Tuning a helical minibinder against a Vibrio IrrE-like protein

The starting design is a 67-residue minibinder that lays two helices against an IrrE N-terminal-like domain-containing protein from Vibrio. Every structure and outcome here reflects a computational prediction of the interface, and none comes from a laboratory measurement.

Target sequence: MVFDAIGNPSTFIDMYWNWKIPVDIEGISHNLGLSVVCDNELNSELEAKLNIANSKSGFKRYDLHLRPSISDEQKRYMIAHVIAYISMHHHSIHEGDANFFTIEDFSLESTSWSIRRCQQLALEYIIPKEAVDYLILKERITDLSALANKLGVSENAVYERLTQLKWLTMSAA

Starting binder: MTEEEVDEIARRLARSLRRRARELARAGDRDWARSFLEPARNVGVTVRRRARSGARFERRRRRRRRR

Modelled complex:
Amino acid sequence: MVFDAIGNPSTFIDMYWNWKIPVDIEGISHNLGLSVVCDNELNSELEAKLNIANSKSGFKRYDLHLRPSISDEQKRYMIAHVIAYISMHHHSIHEGDANFFTIEDFSLESTSWSIRRCQQLALEYIIPKEAVDYLILKERITDLSALANKLGVSENAVYERLTQLKWLTMSAA
Amino acid sequence: MTEEEVDEIARRLARSLRRRARELARAGDRDWARSFLEPARNVGVTVRRRARSGARFERRRRRRRRR
Repeated sequence: MVFDAIGNPSTFIDMYWNWKIPVDIEGISHNLGLSVVCDNELNSELEAKLNIANSKSGFKRYDLHLRPSISDEQKRYMIAHVIAYISMHHHSIHEGDANFFTIEDFSLESTSWSIRRCQQLALEYIIPKEAVDYLILKERITDLSALANKLGVSENAVYERLTQLKWLTMSAA
Repeated sequence: MTEEEVDEIARRLARSLRRRARELARAGDRDWARSFLEPARNVGVTVRRRARSGARFERRRRRRRRR
């Protein structure tokens, strides 16, 4: 139920974001029923693993295992990406399933349609339109590196989000 | 916001995009470098369009600070 609702990013922003920058995506994940832990025994080919279990109440419980050596900005993006993944797929993933994520699954340059969909939604979660508008128009921050530092994300994520928001557009002609 | 403030924001954003283009060109990624230059030329129009949008974040942030 909740993961259906946040398929609309406006619902995520209105219901879960506390309007602070950077977005506390790990705190939000716990409110959504997604446990996040660092896993020293994660297979070396994997950046993350998602385990699904039903509770005794019948609600799905999600446990995300991350590689412990990742940066805070990569962790923030990976959590957002997995939340988006669950929003898109929770009807089709079941107790006992394991979902494995490689570095390519988190690539901002992927050509996979499904990865691009998760990426798009993840960026709406961790780079809200309103945060971008505030930082640029009110705080007058226009350096890509400075925006990335404030938002707790990579410069490439900021560039991609600015494109999605049509801050950056190509001439039609 | 004033015309001067809008122009300053646009100039600074354009400079940041051109700087990133130069960094990518030095790394040998000429196609990506070009992808930054077109937005840099057009950013003034985009900033003016965005500057007219509302200030929803500021209102929500102020409410939370006040209790």

Binder helix 1 runs along target L137 and R140 to L144, with salt bridges from E5, R19 and R20 to target R140, D143 and E155. Helix 2 sets W32 and F36 against target Y159, follows the target loop around W167, and brings F57 and R60 to target W19. Throughout, residues of the target are marked as such, and all others belong to the binder.

The first mutant, F57→Q, replaces a ring lying against target W17, W19, E130 and Y134. It is predicted to bind worse and is set aside. No reliable placement of the binder emerges, which suggests that this largely aromatic patch needs more nonpolar surface than glutamine offers.

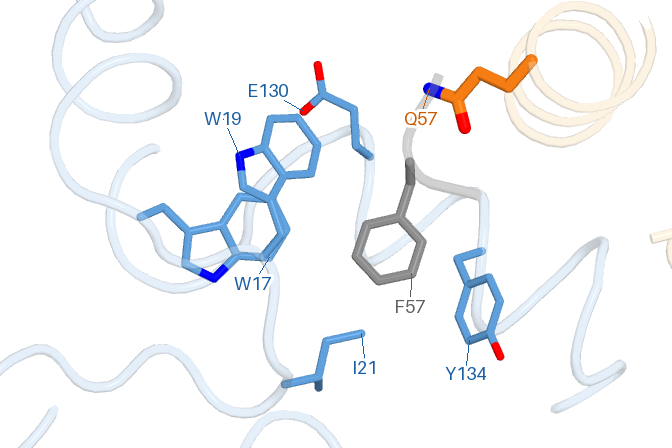
F57→Q overlaid on the earlier pose near target W17, W19 and Y134, with the old side chain gray, the new one orange and target residues blue. Here and below, any dashes link polar atoms that lie close in one sampled model; the text goes by what most predictions agree on, which may be fewer bonds.

In E38→V/R56→I/R65→V, the old E38 touches target M170 and hydrogen bonds to target S171, R56 pairs with target E130, and R65 has no regular partner. The mutant ranks far higher and becomes the best design so far. The binder shifts, V38 makes a backbone-to-backbone hydrogen bond with target T169, and V6, I9 and A10 meet target W167. Since I56 and V65 make little or no contact, the new fit along the loop may explain the gain, though no mutation is tested alone.

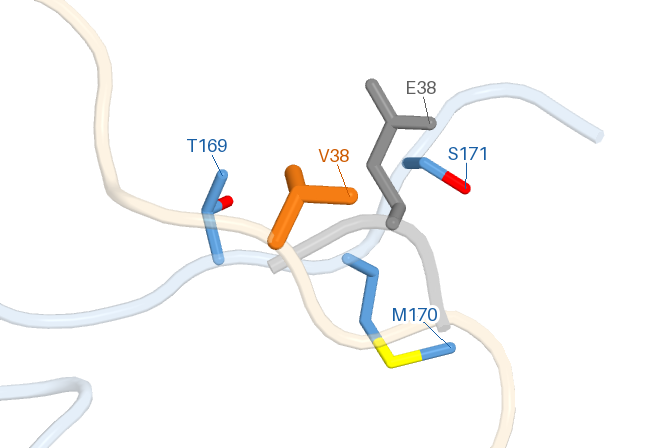
E38→V beside target T169, M170 and S171.

R60→L changes an arginine that now pairs with target D14 and leans on target W19. It is predicted to be strongly deleterious, so R60 stays. The mutant has no dependable pose, probably because leucine can replace neither the charge nor the reach of arginine.

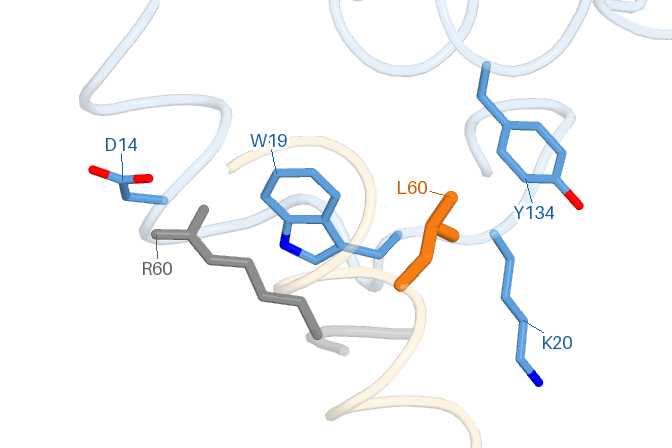
R60→L overlaid on the earlier pose near target D14 and W19.

S16→D/F57→W alters a serine bonded to the backbone of target T142 and the ring in the aromatic patch. The pair is expected to hurt and is dropped. D16 hydrogen bonds to target T142 and D143, close to the latter's negative charge, while W57 loses target W17, W19 and I21. Either the repulsion or the lost packing could be responsible in this setting.

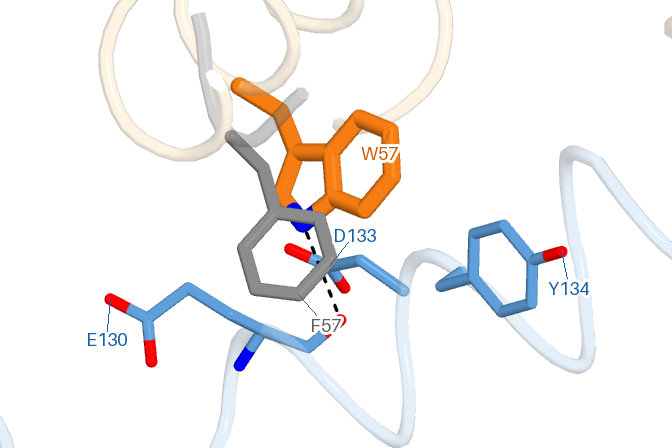
F57→W near target E130, D133 and Y134, with the old binder overlaid on the new pose.

Next comes R12→Q/R50→H. R12 touches target T142 near the like charge of target R140, and R50 pairs with target D133 and bonds to the backbone of target L165. This mutant ranks far lower and is discarded. H50 hydrogen bonds to target D133, L165 and W167, but V6, I9 and A10 all leave target W167. New polar contacts apparently need not make up for packing lost elsewhere.

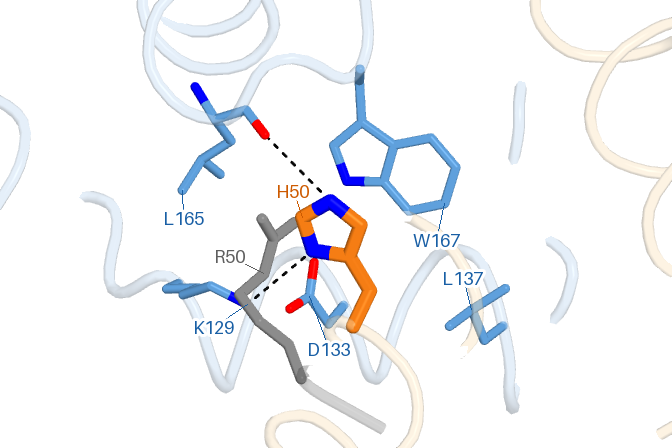
R50→H among target D133, L165 and W167.

P39→G/R50→H/G54→F repeats that histidine, removes a proline that grazes target W167 to T169, and fills a position with no lasting contact. It is predicted to be beneficial, and all three mutations carry forward. In a shifted pose, F54 covers target D133, Y134, L137 and K138, H50 lies against target W167, and E5 regains target R140. The added aromatic surface is a plausible cause, although it is not isolated.

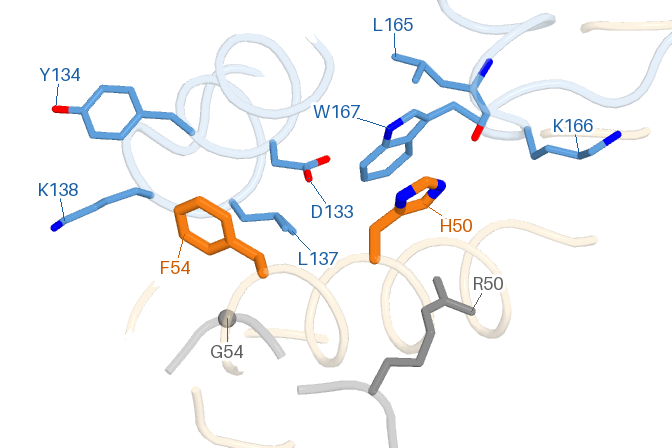
R50→H and G54→F near target Y134, L137 and W167, with the old binder overlaid on the new pose.

With S16→D/T46→N, the serine again starts out bonded to target T142, and the threonine rests on target W167. The mutant is predicted to bind better and becomes the best design so far. N46 keeps that contact and adds hydrogen bonds to target T169 and the backbone of target W167, while D16 bonds to the backbone of target L144. Satisfying these loop groups may outweigh placing an acid beside target D143.

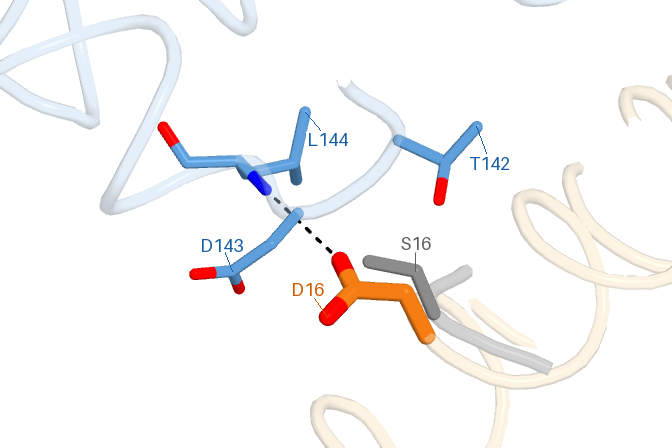
S16→D beside target T142, D143 and L144.

D16→E lengthens the acid that touches target D143 and bonds to target L144. The change is predicted to be neutral, and D16 remains. Glutamate keeps both the backbone bond and the nearby like charge, so its extra contact with target L144 seems to count for little.

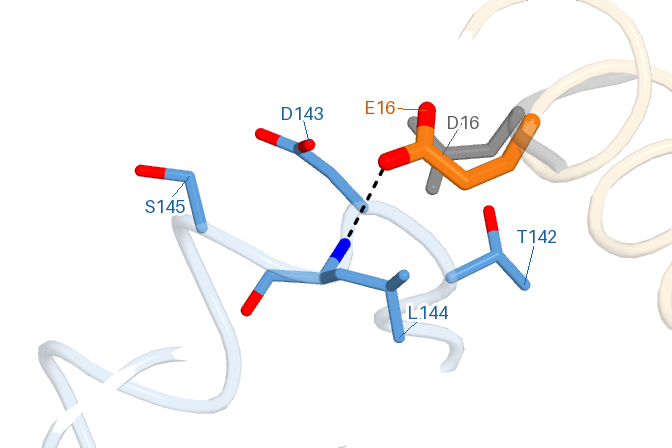
D16→E beside target T142 to S145.

V43→A trims a side chain that only brushes target W167. It is expected to help and is kept. Alanine makes no consistent contact, but R12 now touches target R140, and D16 moves its hydrogen bonds from target L144 to target T142 and D143. The benefit looks indirect, perhaps from letting the helices settle differently.

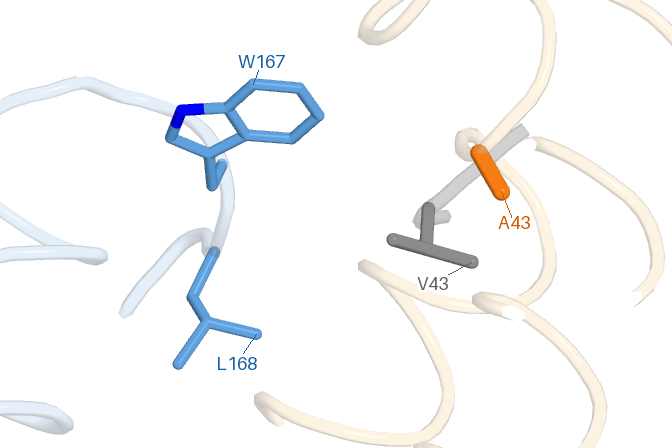
V43→A near target W167 and L168.

V47→I/E58→K enlarges a valine against target W167 and reverses a charge paired with target K138. Predicted binding is much worse, and neither mutation is retained. I47 adds contact with target L137, but K58 finds no partner and W32 loses target E160 and M170. Repulsion from target K138 is a likely cost, though crowding by isoleucine cannot be excluded.

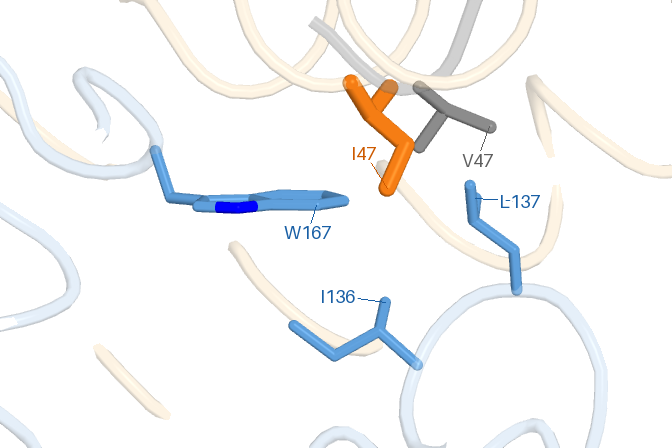
V47→I near target I136, L137 and W167.

In I9→L/D31→S, the isoleucine lies against target L137 and R140, and the aspartate scarcely reaches target M170. The mutant ranks about level and is not adopted. L9 adds target I136 and S31 bonds to target S171, but small losses at E5, R12 and H50 may cancel these gains.

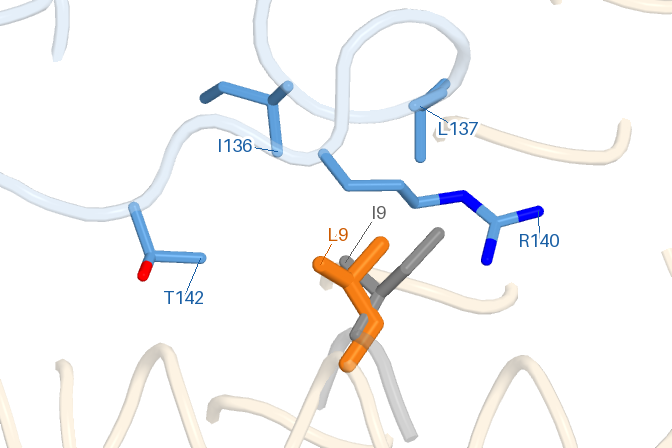
I9→L among target I136, L137 and R140.

E5→I/I9→V/F54→V changes the acid paired with target R140, the isoleucine on target L137 and R140, and the ring spanning target D133 to K138. The combination is predicted to be deleterious and is left behind. I5 touches target R140 without a salt bridge, V9 trades target L137 for target I136, and V54 loses target D133. Any of these losses could contribute.

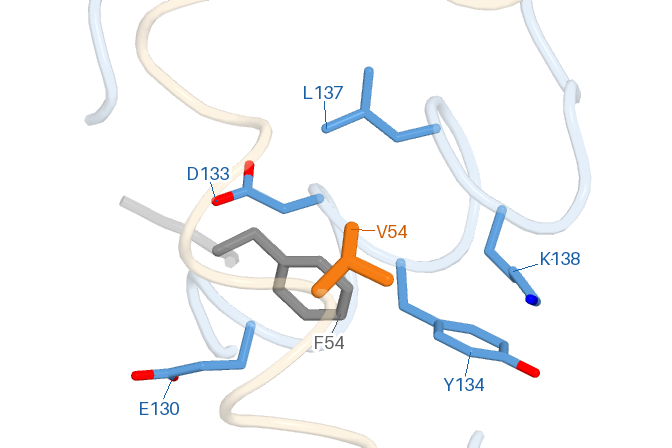
F54→V near target D133, Y134, L137 and K138.

G39→Q/E58→S replaces a glycine skimming target W167 and L168, along with the partner of target K138. It ranks lower, leaving the best design so far unchanged. Q39 hydrogen bonds to target Y159 and T169, but the binder shifts and S58 makes no stable contact. Losing the hold on target K138 is again a possible cause.

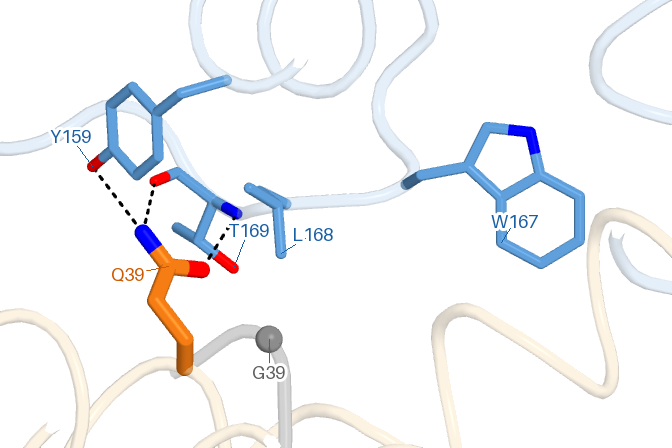
G39→Q near target Y159, L168 and T169.

L17→R/F36→Y/F57→L alters three nonpolar contacts. L17 and F36 share target L144 and L168, F36 also meets target Y159, and F57 touches target W19 and E130. The mutant is expected to hurt greatly and is dropped. It yields no trustworthy pose, so contacts cannot assign blame, but burying polar groups and removing the ring at 57 could both be costly.

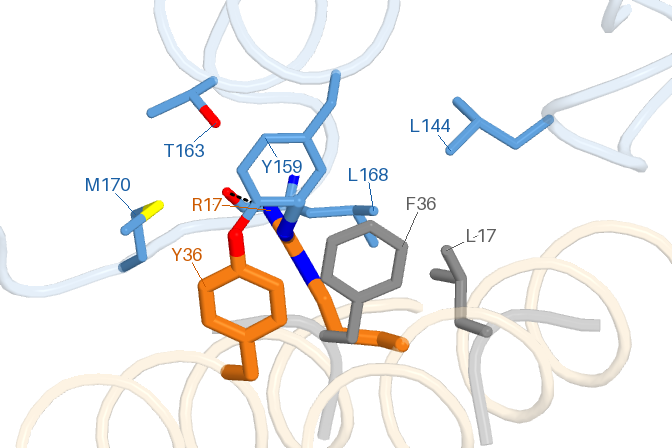
F36→Y and L17→R near target L144, Y159 and L168.

I9→V/H50→Q shortens the residue on target L137 and R140 and replaces a histidine bonded to target K129, L165 and W167. It is predicted to bind worse and is not kept. V9 loses target L137, while Q50 still touches target W167 but no longer hydrogen bonds to it. E58 also parts from target K138, so several modest losses may add up.

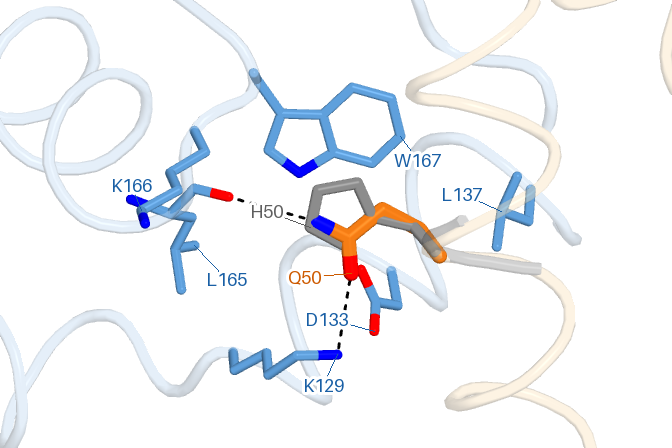
H50→Q among target K129, L165 and W167.

G39→H/F57→W enlarges both the glycine near target W167 and L168 and the ring on target W19 and E130. The pair ranks higher and becomes the best design so far. W57 keeps the same partners, H39 fits against target Y159 and L168 to M170 with hydrogen bonds to target Y159 and T169, and N42 also bonds to target T169. The contacts point toward position 39, without proving it. Tryptophan at 57 retains target W19 here, unlike in its earlier appearance.

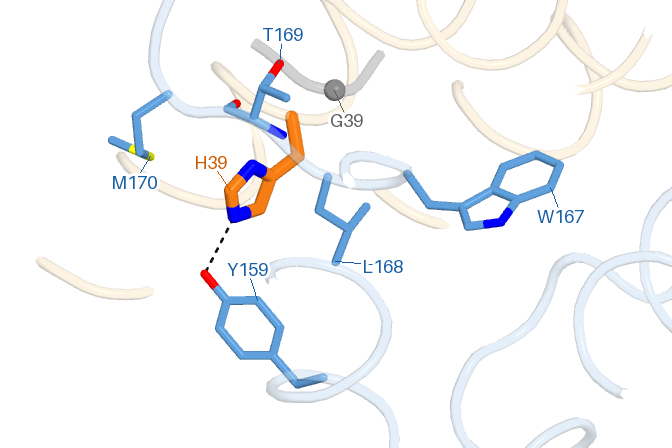
G39→H among target Y159, L168, T169 and M170.

E58→Y/R61→F/R67→F replaces the acid paired with target K138 and two arginines without regular partners. The predicted effect is neutral, and the mutations are not adopted. Y58 touches target Y134 and K138, F61 meets target W19, and F67 spreads over the aromatic patch. This packing may merely offset the lost salt bridge and the cost of ordering the tail.

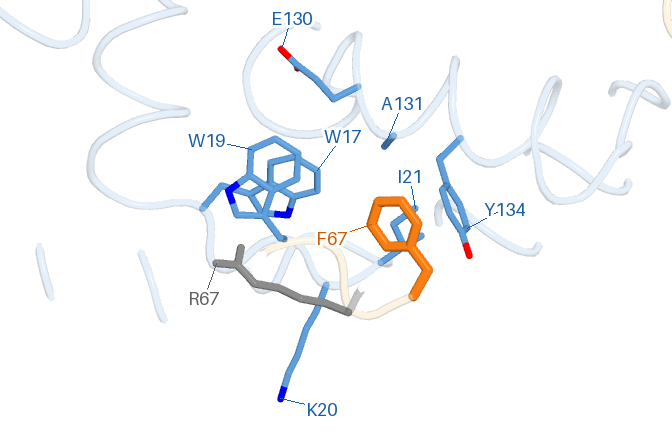
R67→F near target W17, W19 and Y134, with the old binder overlaid on the new pose.

In D16→N/R20→K/R67→Q, the old D16 bonds to target T142 and D143, R20 pairs with target E155, and R67 is free. The mutant ranks about the same and is not carried forward. N16 still bonds to target T142, K20 preserves the salt bridge and Q67 stays free, so these appear to be equivalent exchanges.

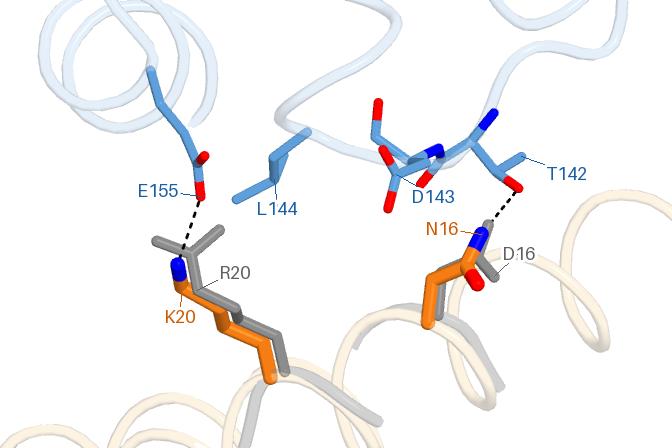
D16→N and R20→K near target T142, D143 and E155.

The best design overall carries S16→D/E38→V/P39→H/V43→A/T46→N/R50→H/G54→F/R56→I/F57→W/R65→V. It ranks far higher than the start, and its interface is predicted with confidence.

Final binder: MTEEEVDEIARRLARDLRRRARELARAGDRDWARSFLVHARNAGVNVRRHARSFAIWERRRRRRVRR

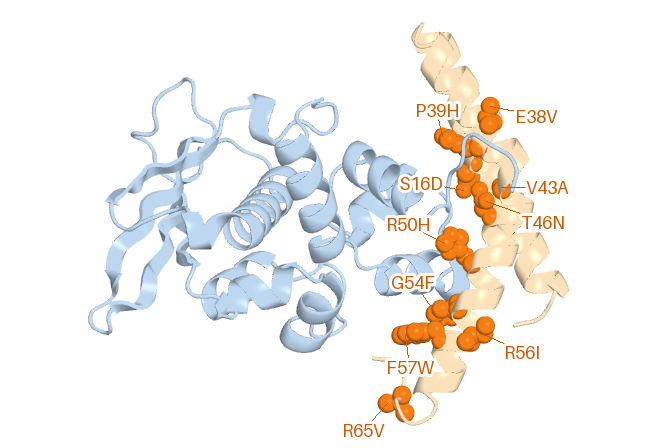
The final complex, with the target pale blue, the binder pale orange and side chains that differ from the start as orange spheres.

For this target, the predictions favor a binder that combines nonpolar anchors with hydrogen bonds along the target stretch from L165 to M170. The anchors are I9 and F54 on target L137, L17 on target L168, W32 and F36 on target Y159, and phenylalanine or tryptophan at 57 against target W19. H39, N42, N46 and H50 supply the hydrogen bonds, often to backbone. Position 16 accepts aspartate, glutamate or asparagine, and position 43 does better with alanine than valine. Around the edges, the favored design matches charges, with E5 and E58 facing target R140 and K138, and arginine or lysine at 20 facing target E155.

The predictions most directly disfavor glutamine at 57 and leucine in place of R60. With less certainty, because the mutations come in groups, they also argue against shrinking positions 9 and 54, adding polarity at 17 and 36, and leaving target K138 without a partner at 58. Extra contacts alone are no guarantee of better predicted binding, particularly when existing ones are given up to make them.